The target is a polymerase nucleotidyl transferase domain-containing protein from Archaeoglobales.

Target sequence: MSFDVFIETAREERKYFENYRHYAKIIKKLAKKMLEDAEVYVFGSVVEGRHTPANDIDILIVSKHVPKRNEDRAKIVGQILKDIDVFAPFEIHLATPELFEIYRKFAKKMEKV

Starting minibinder sequence: SEEEMRVALAIQALRDISANSPSQRDRELAASFLDQVGRSDSKGEIYYILNSALRKSPAVRYRHAELVRAQ

Predicted starting complex, target first:
Amino acid sequence: MSFDVFIETAREERKYFENYRHYAKIIKKLAKKMLEDAEVYVFGSVVEGRHTPANDIDILIVSKHVPKRNEDRAKIVGQILKDIDVFAPFEIHLATPELFEIYRKFAKKMEKV
Amino acid sequence: SEEEMRVALAIQALRDISANSPSQRDRELAASFLDQVGRSDSKGEIYYILNSALRKSPAVRYRHAELVRAQ
Repeated sequence: MSFDVFIETAREERKYFENYRHYAKIIKKLAKKMLEDAEVYVFGSVVEGRHTPANDIDILIVSKHVPKRNEDRAKIVGQILKDIDVFAPFEIHLATPELFEIYRKFAKKMEKV
Repeated sequence: SEEEMRVALAIQALRDISANSPSQRDRELAASFLDQVGRSDSKGEIYYILNSALRKSPAVRYRHAELVRAQ
């Protein structure tokens, strides 16, 4: 692996990590187009101050209308990513309110968008 | 388009790592994502799978970046 490629990739991703709140707001707007009751949270290493170039930005989208089938969930997430950058370092999770309560009980830190 | 090219190169990165990586774990993981792409019936699903592959496989991620840069 070329060191130049590693450095260039890290530089291209830096804007997402440095501006994750901005992108989280964009994700919320996009999510509401498909799931009108959507609420969005950021969690994981980026909000805990531990992020590194190998990390992801963990996003949780909460809605009563999250599809049950994995394929239908993937379509929602894929469209959001396409509207920003298919290869941006967001790991987007969909949760019903019931599953969200489990996340809240065990997450160290969550930031509501 | 540039997005279509980057998507095609991500699939090529999966093929390259599946076939050529010295790491059995990297080969198997890349092959698994490639199988998922092949079974997918929508662009949205493919975008999700490719994003996941780059996040979970540094080998695929860096190979993809190499291919994109070579354009």

All structures and binding changes here are computed predictions, not measurements.

## Trial 1: Asn51Ile

Problem: In the starting design, our first template, Asn51 of helix 3 touches target Leu81 and hydrogen-bonds to the backbone of Val86 and Ala88. What does Asn51Ile do?

Solution: Predicted binding is far weaker, and the binder cannot be placed reliably. Isoleucine's side chain cannot form those hydrogen bonds, which probably anchor the helix.

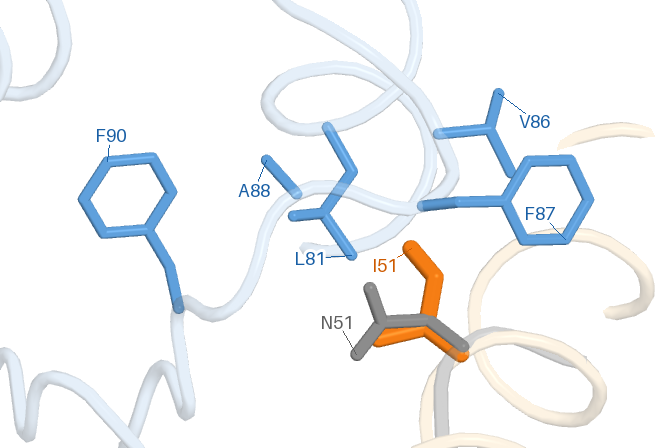
Asn51Ile, overlaid on the template's pose near target Leu81, Val86 and Ala88, with the old side chain gray, the new orange and target residues blue. Dashes in these pictures mark polar contacts in a single prediction; the text goes by what most predictions agree on, which may be fewer bonds.

## Trial 2: His64Leu

Problem: His64 in binder helix 4 rests against target Phe87. How does His64Leu fare?

Solution: The swap is predicted to destabilize the complex, leaving its arrangement uncertain. A flat ring may suit Phe87 better than a branched chain here.

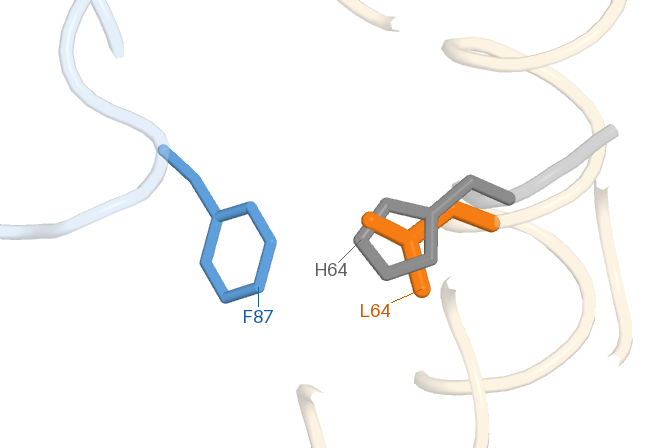
His64Leu beside target Phe87.

## Trial 3: Arg55Thr

Problem: Arg55 in binder helix 3 forms salt bridges with target Glu13 and Asp56 and touches Pro89. What follows from Arg55Thr?

Solution: This variant is expected to be a weaker binder, and no dependable docking emerges. Short, uncharged threonine cannot form the salt bridges, on which this particular template may rely.

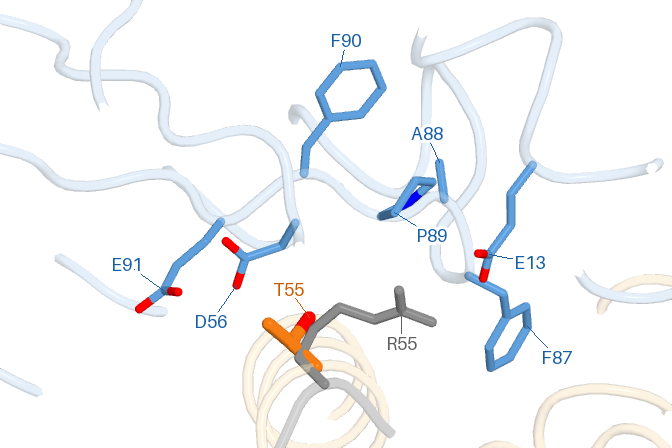
Arg55Thr near target Glu13, Asp56 and Pro89.

## Trial 4: Arg69Pro

Problem: Arg69 in binder helix 4 pairs with target Glu8. What is the effect of Arg69Pro?

Solution: It is predicted to be strongly deleterious, with the binder's position unresolved. Proline removes the charge and, perhaps more importantly, lacks the backbone hydrogen that sustains a helix.

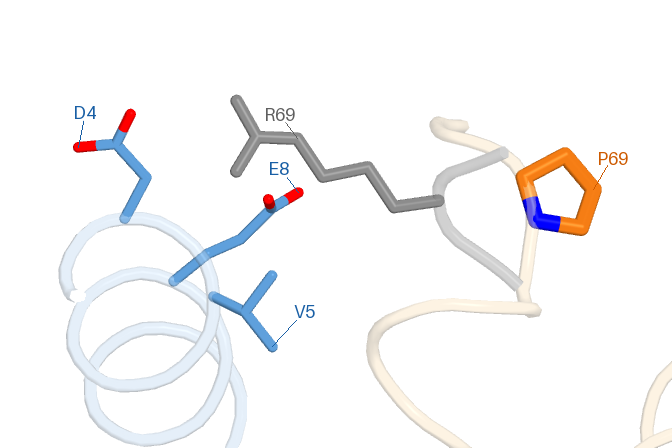
Arg69Pro, overlaid on the template's pose near target Asp4, Val5 and Glu8.

## Trial 5: Glu3Leu

Problem: Glu3 in binder helix 1 lies against target Lys82. What happens with Glu3Leu?

Solution: Predicted binding is far stronger, and this becomes the template. Leu3 meets both Lys82 and Val86 of the target, suggesting that this patch favors nonpolar packing. Elsewhere, binder Lys56 pairs with target Glu91, while binder Arg61 loses its salt bridge to target Glu13.

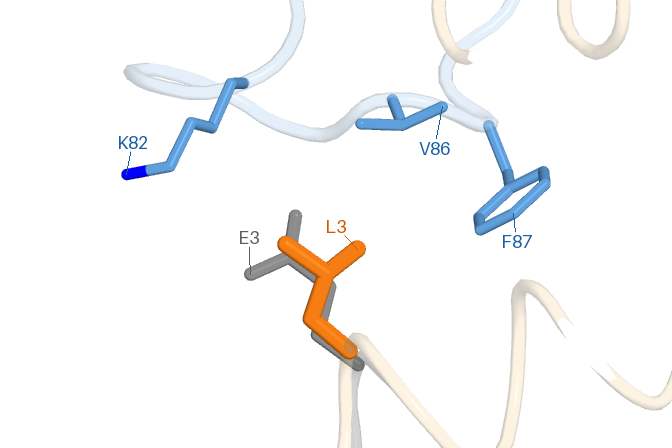
Glu3Leu beside target Lys82, Val86 and Phe87.

## Trial 6: Leu3Ile and Arg6Gln

Problem: In binder helix 1, Leu3 touches target Lys82 and Val86, while Arg6 pairs with target Asp85 and leans on Phe87. How do Leu3Ile and Arg6Gln fare together?

Solution: They are predicted to destabilize the complex greatly. Ile3 makes no consistent contact, and Gln6 keeps Phe87 but loses the salt bridge. Either the altered branching or the missing charge could be responsible.

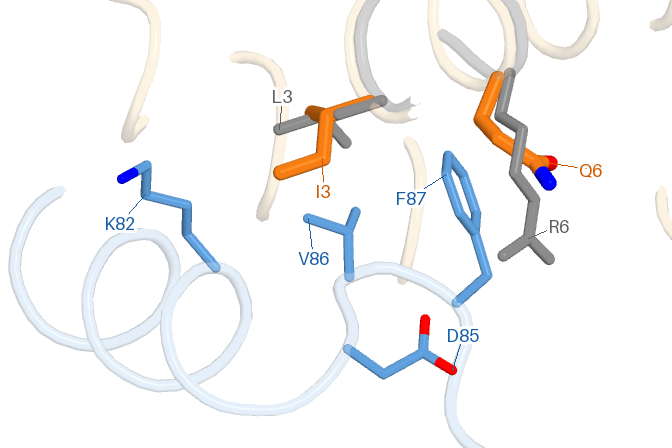
Leu3Ile and Arg6Gln near target Lys82, Asp85, Val86 and Phe87.

## Trial 7: Arg61Lys

Problem: Arg61 in binder helix 4 now only grazes target Glu13. What does Arg61Lys change?

Solution: The swap is predicted to be beneficial and joins the template. Lys61 forms a salt bridge with Glu13, while binder Arg55 gives up its own. The shorter lysine may position its charge better.

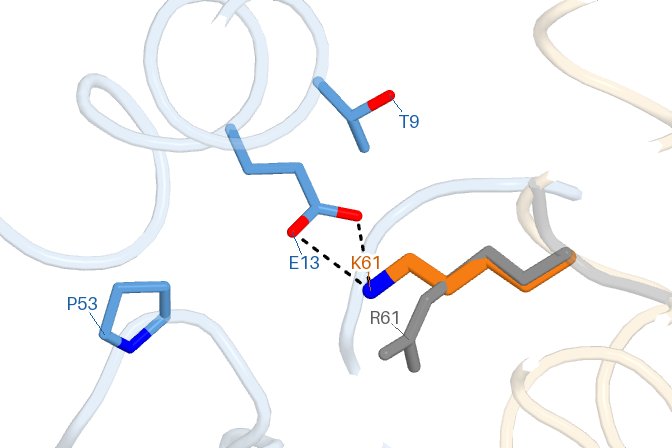
Arg61Lys near target Thr9, Glu13 and Pro53.

## Trial 8: Tyr47Ser and Tyr62Met

Problem: Binder Tyr47 in helix 3 covers target Gly78, Lys82 and Val86, and Tyr62 in helix 4 covers target Met1, Val5, Phe6 and Thr9. What comes of Tyr47Ser with Tyr62Met?

Solution: The variant is expected to be a much weaker binder. Ser47 keeps the same neighbors, but Met62 retains only Val5 and Phe6. Losing broad aromatic surfaces probably loosens the packing, though neither swap is tested alone.

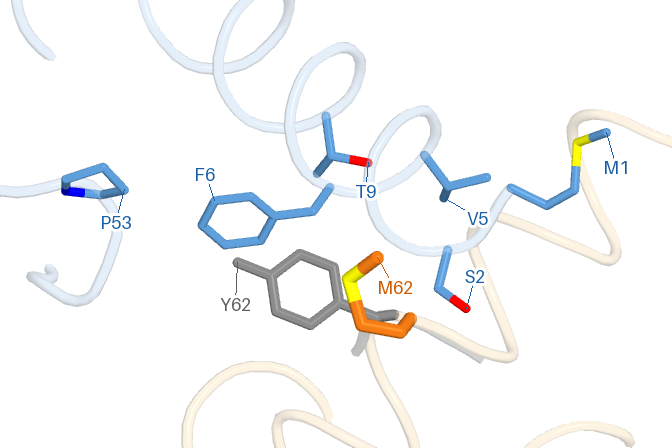
Tyr62Met near target Met1, Val5, Phe6 and Thr9.

## Trial 9: Arg55Thr

Problem: Binder Arg55 now pairs with target Asp56 and touches Pro89. What does Arg55Thr do in this template?

Solution: Here it is predicted to be neutral, and the template keeps arginine. Thr55 touches Asp56, and binder Asn51 gains a hydrogen bond to the backbone of target Phe90. With binder Lys61 holding target Glu13, Arg55 may matter less than in trial 3.

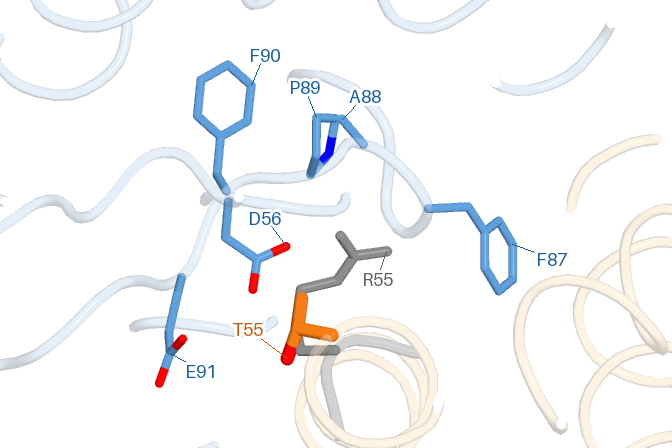
Arg55Thr near target Asp56, Pro89 and Phe90.

## Trial 10: Gly44Asp and Leu54Thr

Problem: In binder helix 3, Gly44 skims target Ala74, Lys75 and Gly78, and Leu54 meets target Phe87. What results from Gly44Asp with Leu54Thr?

Solution: The pair is predicted to stabilize the complex, and both enter the template. Asp44 rests against target Lys75 and Gln79, while Thr54 keeps Phe87, now joined by binder Leu50. A side chain at position 44 may fill empty space, but the credit cannot be divided.

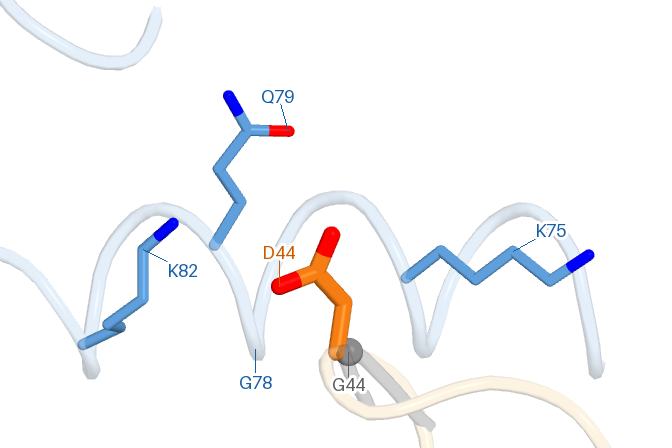
Gly44Asp near target Lys75, Gly78 and Gln79.

## Trial 11: Leu50Ala

Problem: Leu50 in binder helix 3 sits against target Phe87. How does Leu50Ala compare?

Solution: Predicted binding is weaker. Ala50 still reaches Phe87, but its methyl group probably buries less of the ring. Among other shifts, binder Arg55 loses target Phe90 and Glu91 and regains Glu13.

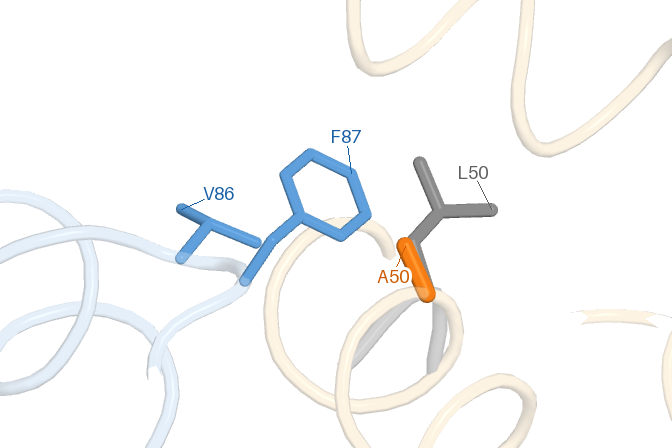
Leu50Ala beside target Val86 and Phe87.

## Trial 12: Asp44Leu and Arg69Thr

Problem: Binder Asp44 contacts target Lys75 and Gln79, while binder Arg69 only brushes target Val5 and Glu8. What do Asp44Leu and Arg69Thr do?

Solution: Predicted binding is about the same, so the template stands. Leu44 keeps both neighbors, and Thr69 grazes Val5. Unless opposing effects cancel, neither charge seems essential.

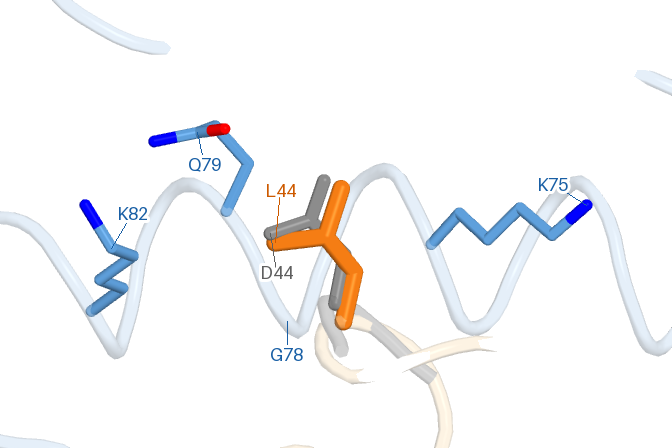
Asp44Leu near target Lys75 and Gln79.

## Trial 13: Arg55Lys and Glu66Leu

Problem: Binder Arg55 now pairs with target Asp56 and Glu91, touches Pro89 and hydrogen-bonds to the Phe90 backbone. Glu66 in binder helix 4 meets target Val5. What follows from Arg55Lys with Glu66Leu?

Solution: The combination is predicted to be deleterious. Lys55 keeps Glu91 and the hydrogen bond but loses Pro89 and the Asp56 salt bridge, while Leu66 hardly reaches Val5. Since an earlier template tolerates Thr55, the loss at position 66 may contribute.

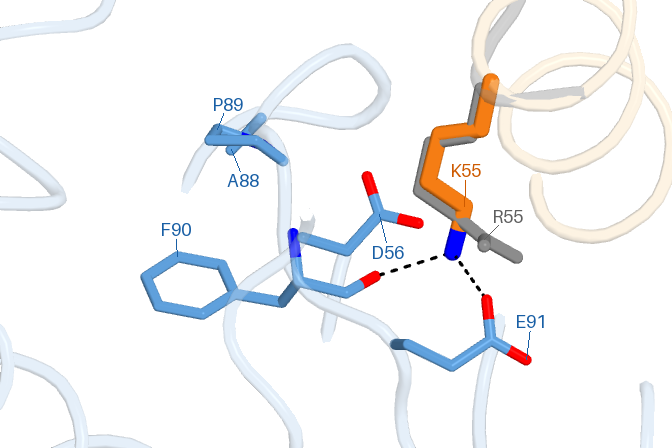
Arg55Lys near target Asp56, Pro89, Phe90 and Glu91.

## Trial 14: Glu45His

Problem: Glu45 in binder helix 3 lies against target Glu71. What is the effect of Glu45His?

Solution: The swap is predicted to be neutral and is not kept. His45 makes the same contact, suggesting that the neighboring negative charges cost little.

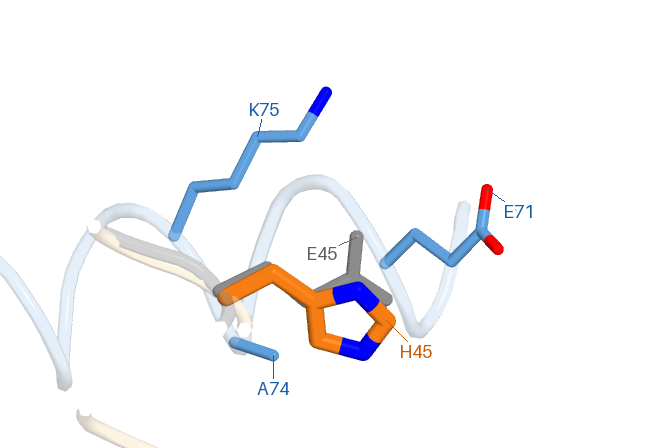
Glu45His near target Glu71, Ala74 and Lys75.

## Trial 15: Glu45Phe and Tyr62Phe

Problem: Binder Glu45 touches target Glu71, and binder Tyr62 covers target Met1, Phe6 and Thr9. How do Glu45Phe and Tyr62Phe fare?

Solution: The variant is expected to bind about as well, and the template stays. Phe62 preserves those contacts, so the hydroxyl appears dispensable. Phe45 adds target Ala74, a gain perhaps offset by binder Asp41 approaching the like-charged Glu71.

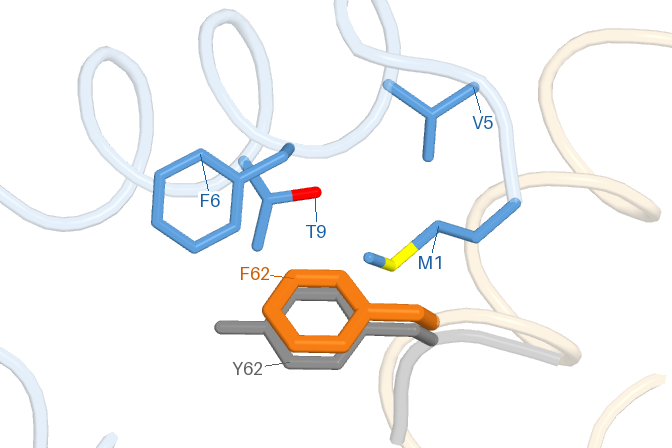
Tyr62Phe near target Met1, Phe6 and Thr9.

## Trial 16: His64Phe

Problem: Binder His64 still rests against target Phe87. What happens with His64Phe?

Solution: Predicted binding is essentially unchanged, and histidine stays. Phe64 maintains the contact, consistent with a preference for a ring, although the leucine of trial 2 sits in a different template.

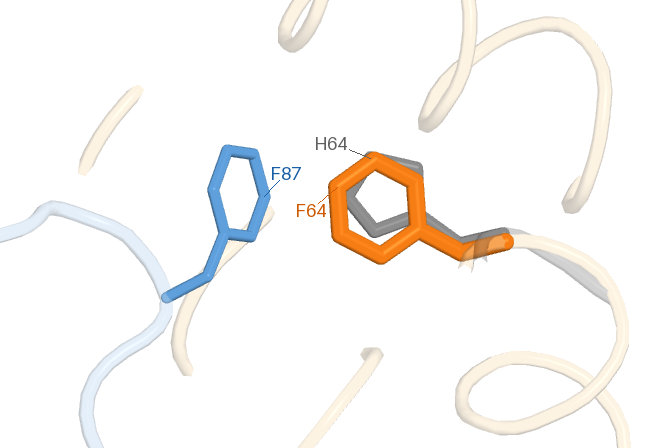
His64Phe beside target Phe87.

## What the predictions favor

The best design carries Glu3Leu, Gly44Asp, Leu54Thr and Arg61Lys, and is expected to be a far stronger binder than the starting design.

Its sequence: SELEMRVALAIQALRDISANSPSQRDRELAASFLDQVGRSDSKDEIYYILNSATRKSPAVKYRHAELVRAQ

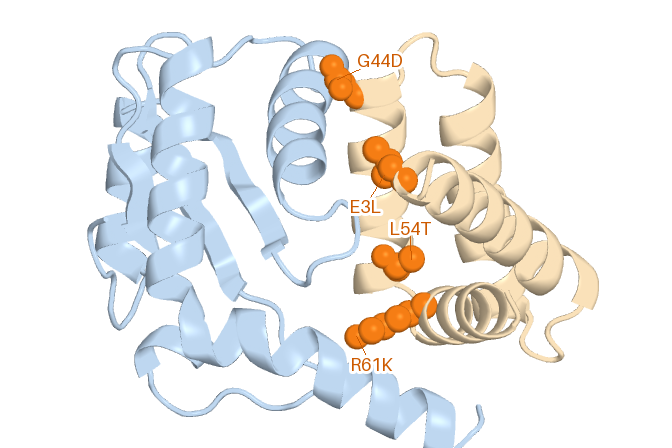
The final complex, with the target pale blue, the binder pale orange and side chains that differ from the start as orange spheres.

The predictions favor a binder that surrounds target Val86 and Phe87 with well-fitting side chains: leucine at binder positions 3 and 50, and a ring at 64. Binder Asn51 appears to anchor this region to the target's backbone. Aromatic residues at 47 and 62 are favored, though their removal is tested only jointly.

Around this core, positive binder residues meet target acids: Arg6 with Asp85, Lys61 with Glu13, and Arg55 with Asp56 and Glu91, although the need for Arg55 depends on the template. Binder position 44 accepts aspartate or leucine, and 45 tolerates varied chemistry.

The predictions disfavor proline at binder position 69, isoleucine at 51, alanine at 50 and losing the rings at 47 and 62 together. They also counsel care with modest-looking pairs of swaps, such as Leu3Ile with Arg6Gln, that give up both packing and a salt bridge.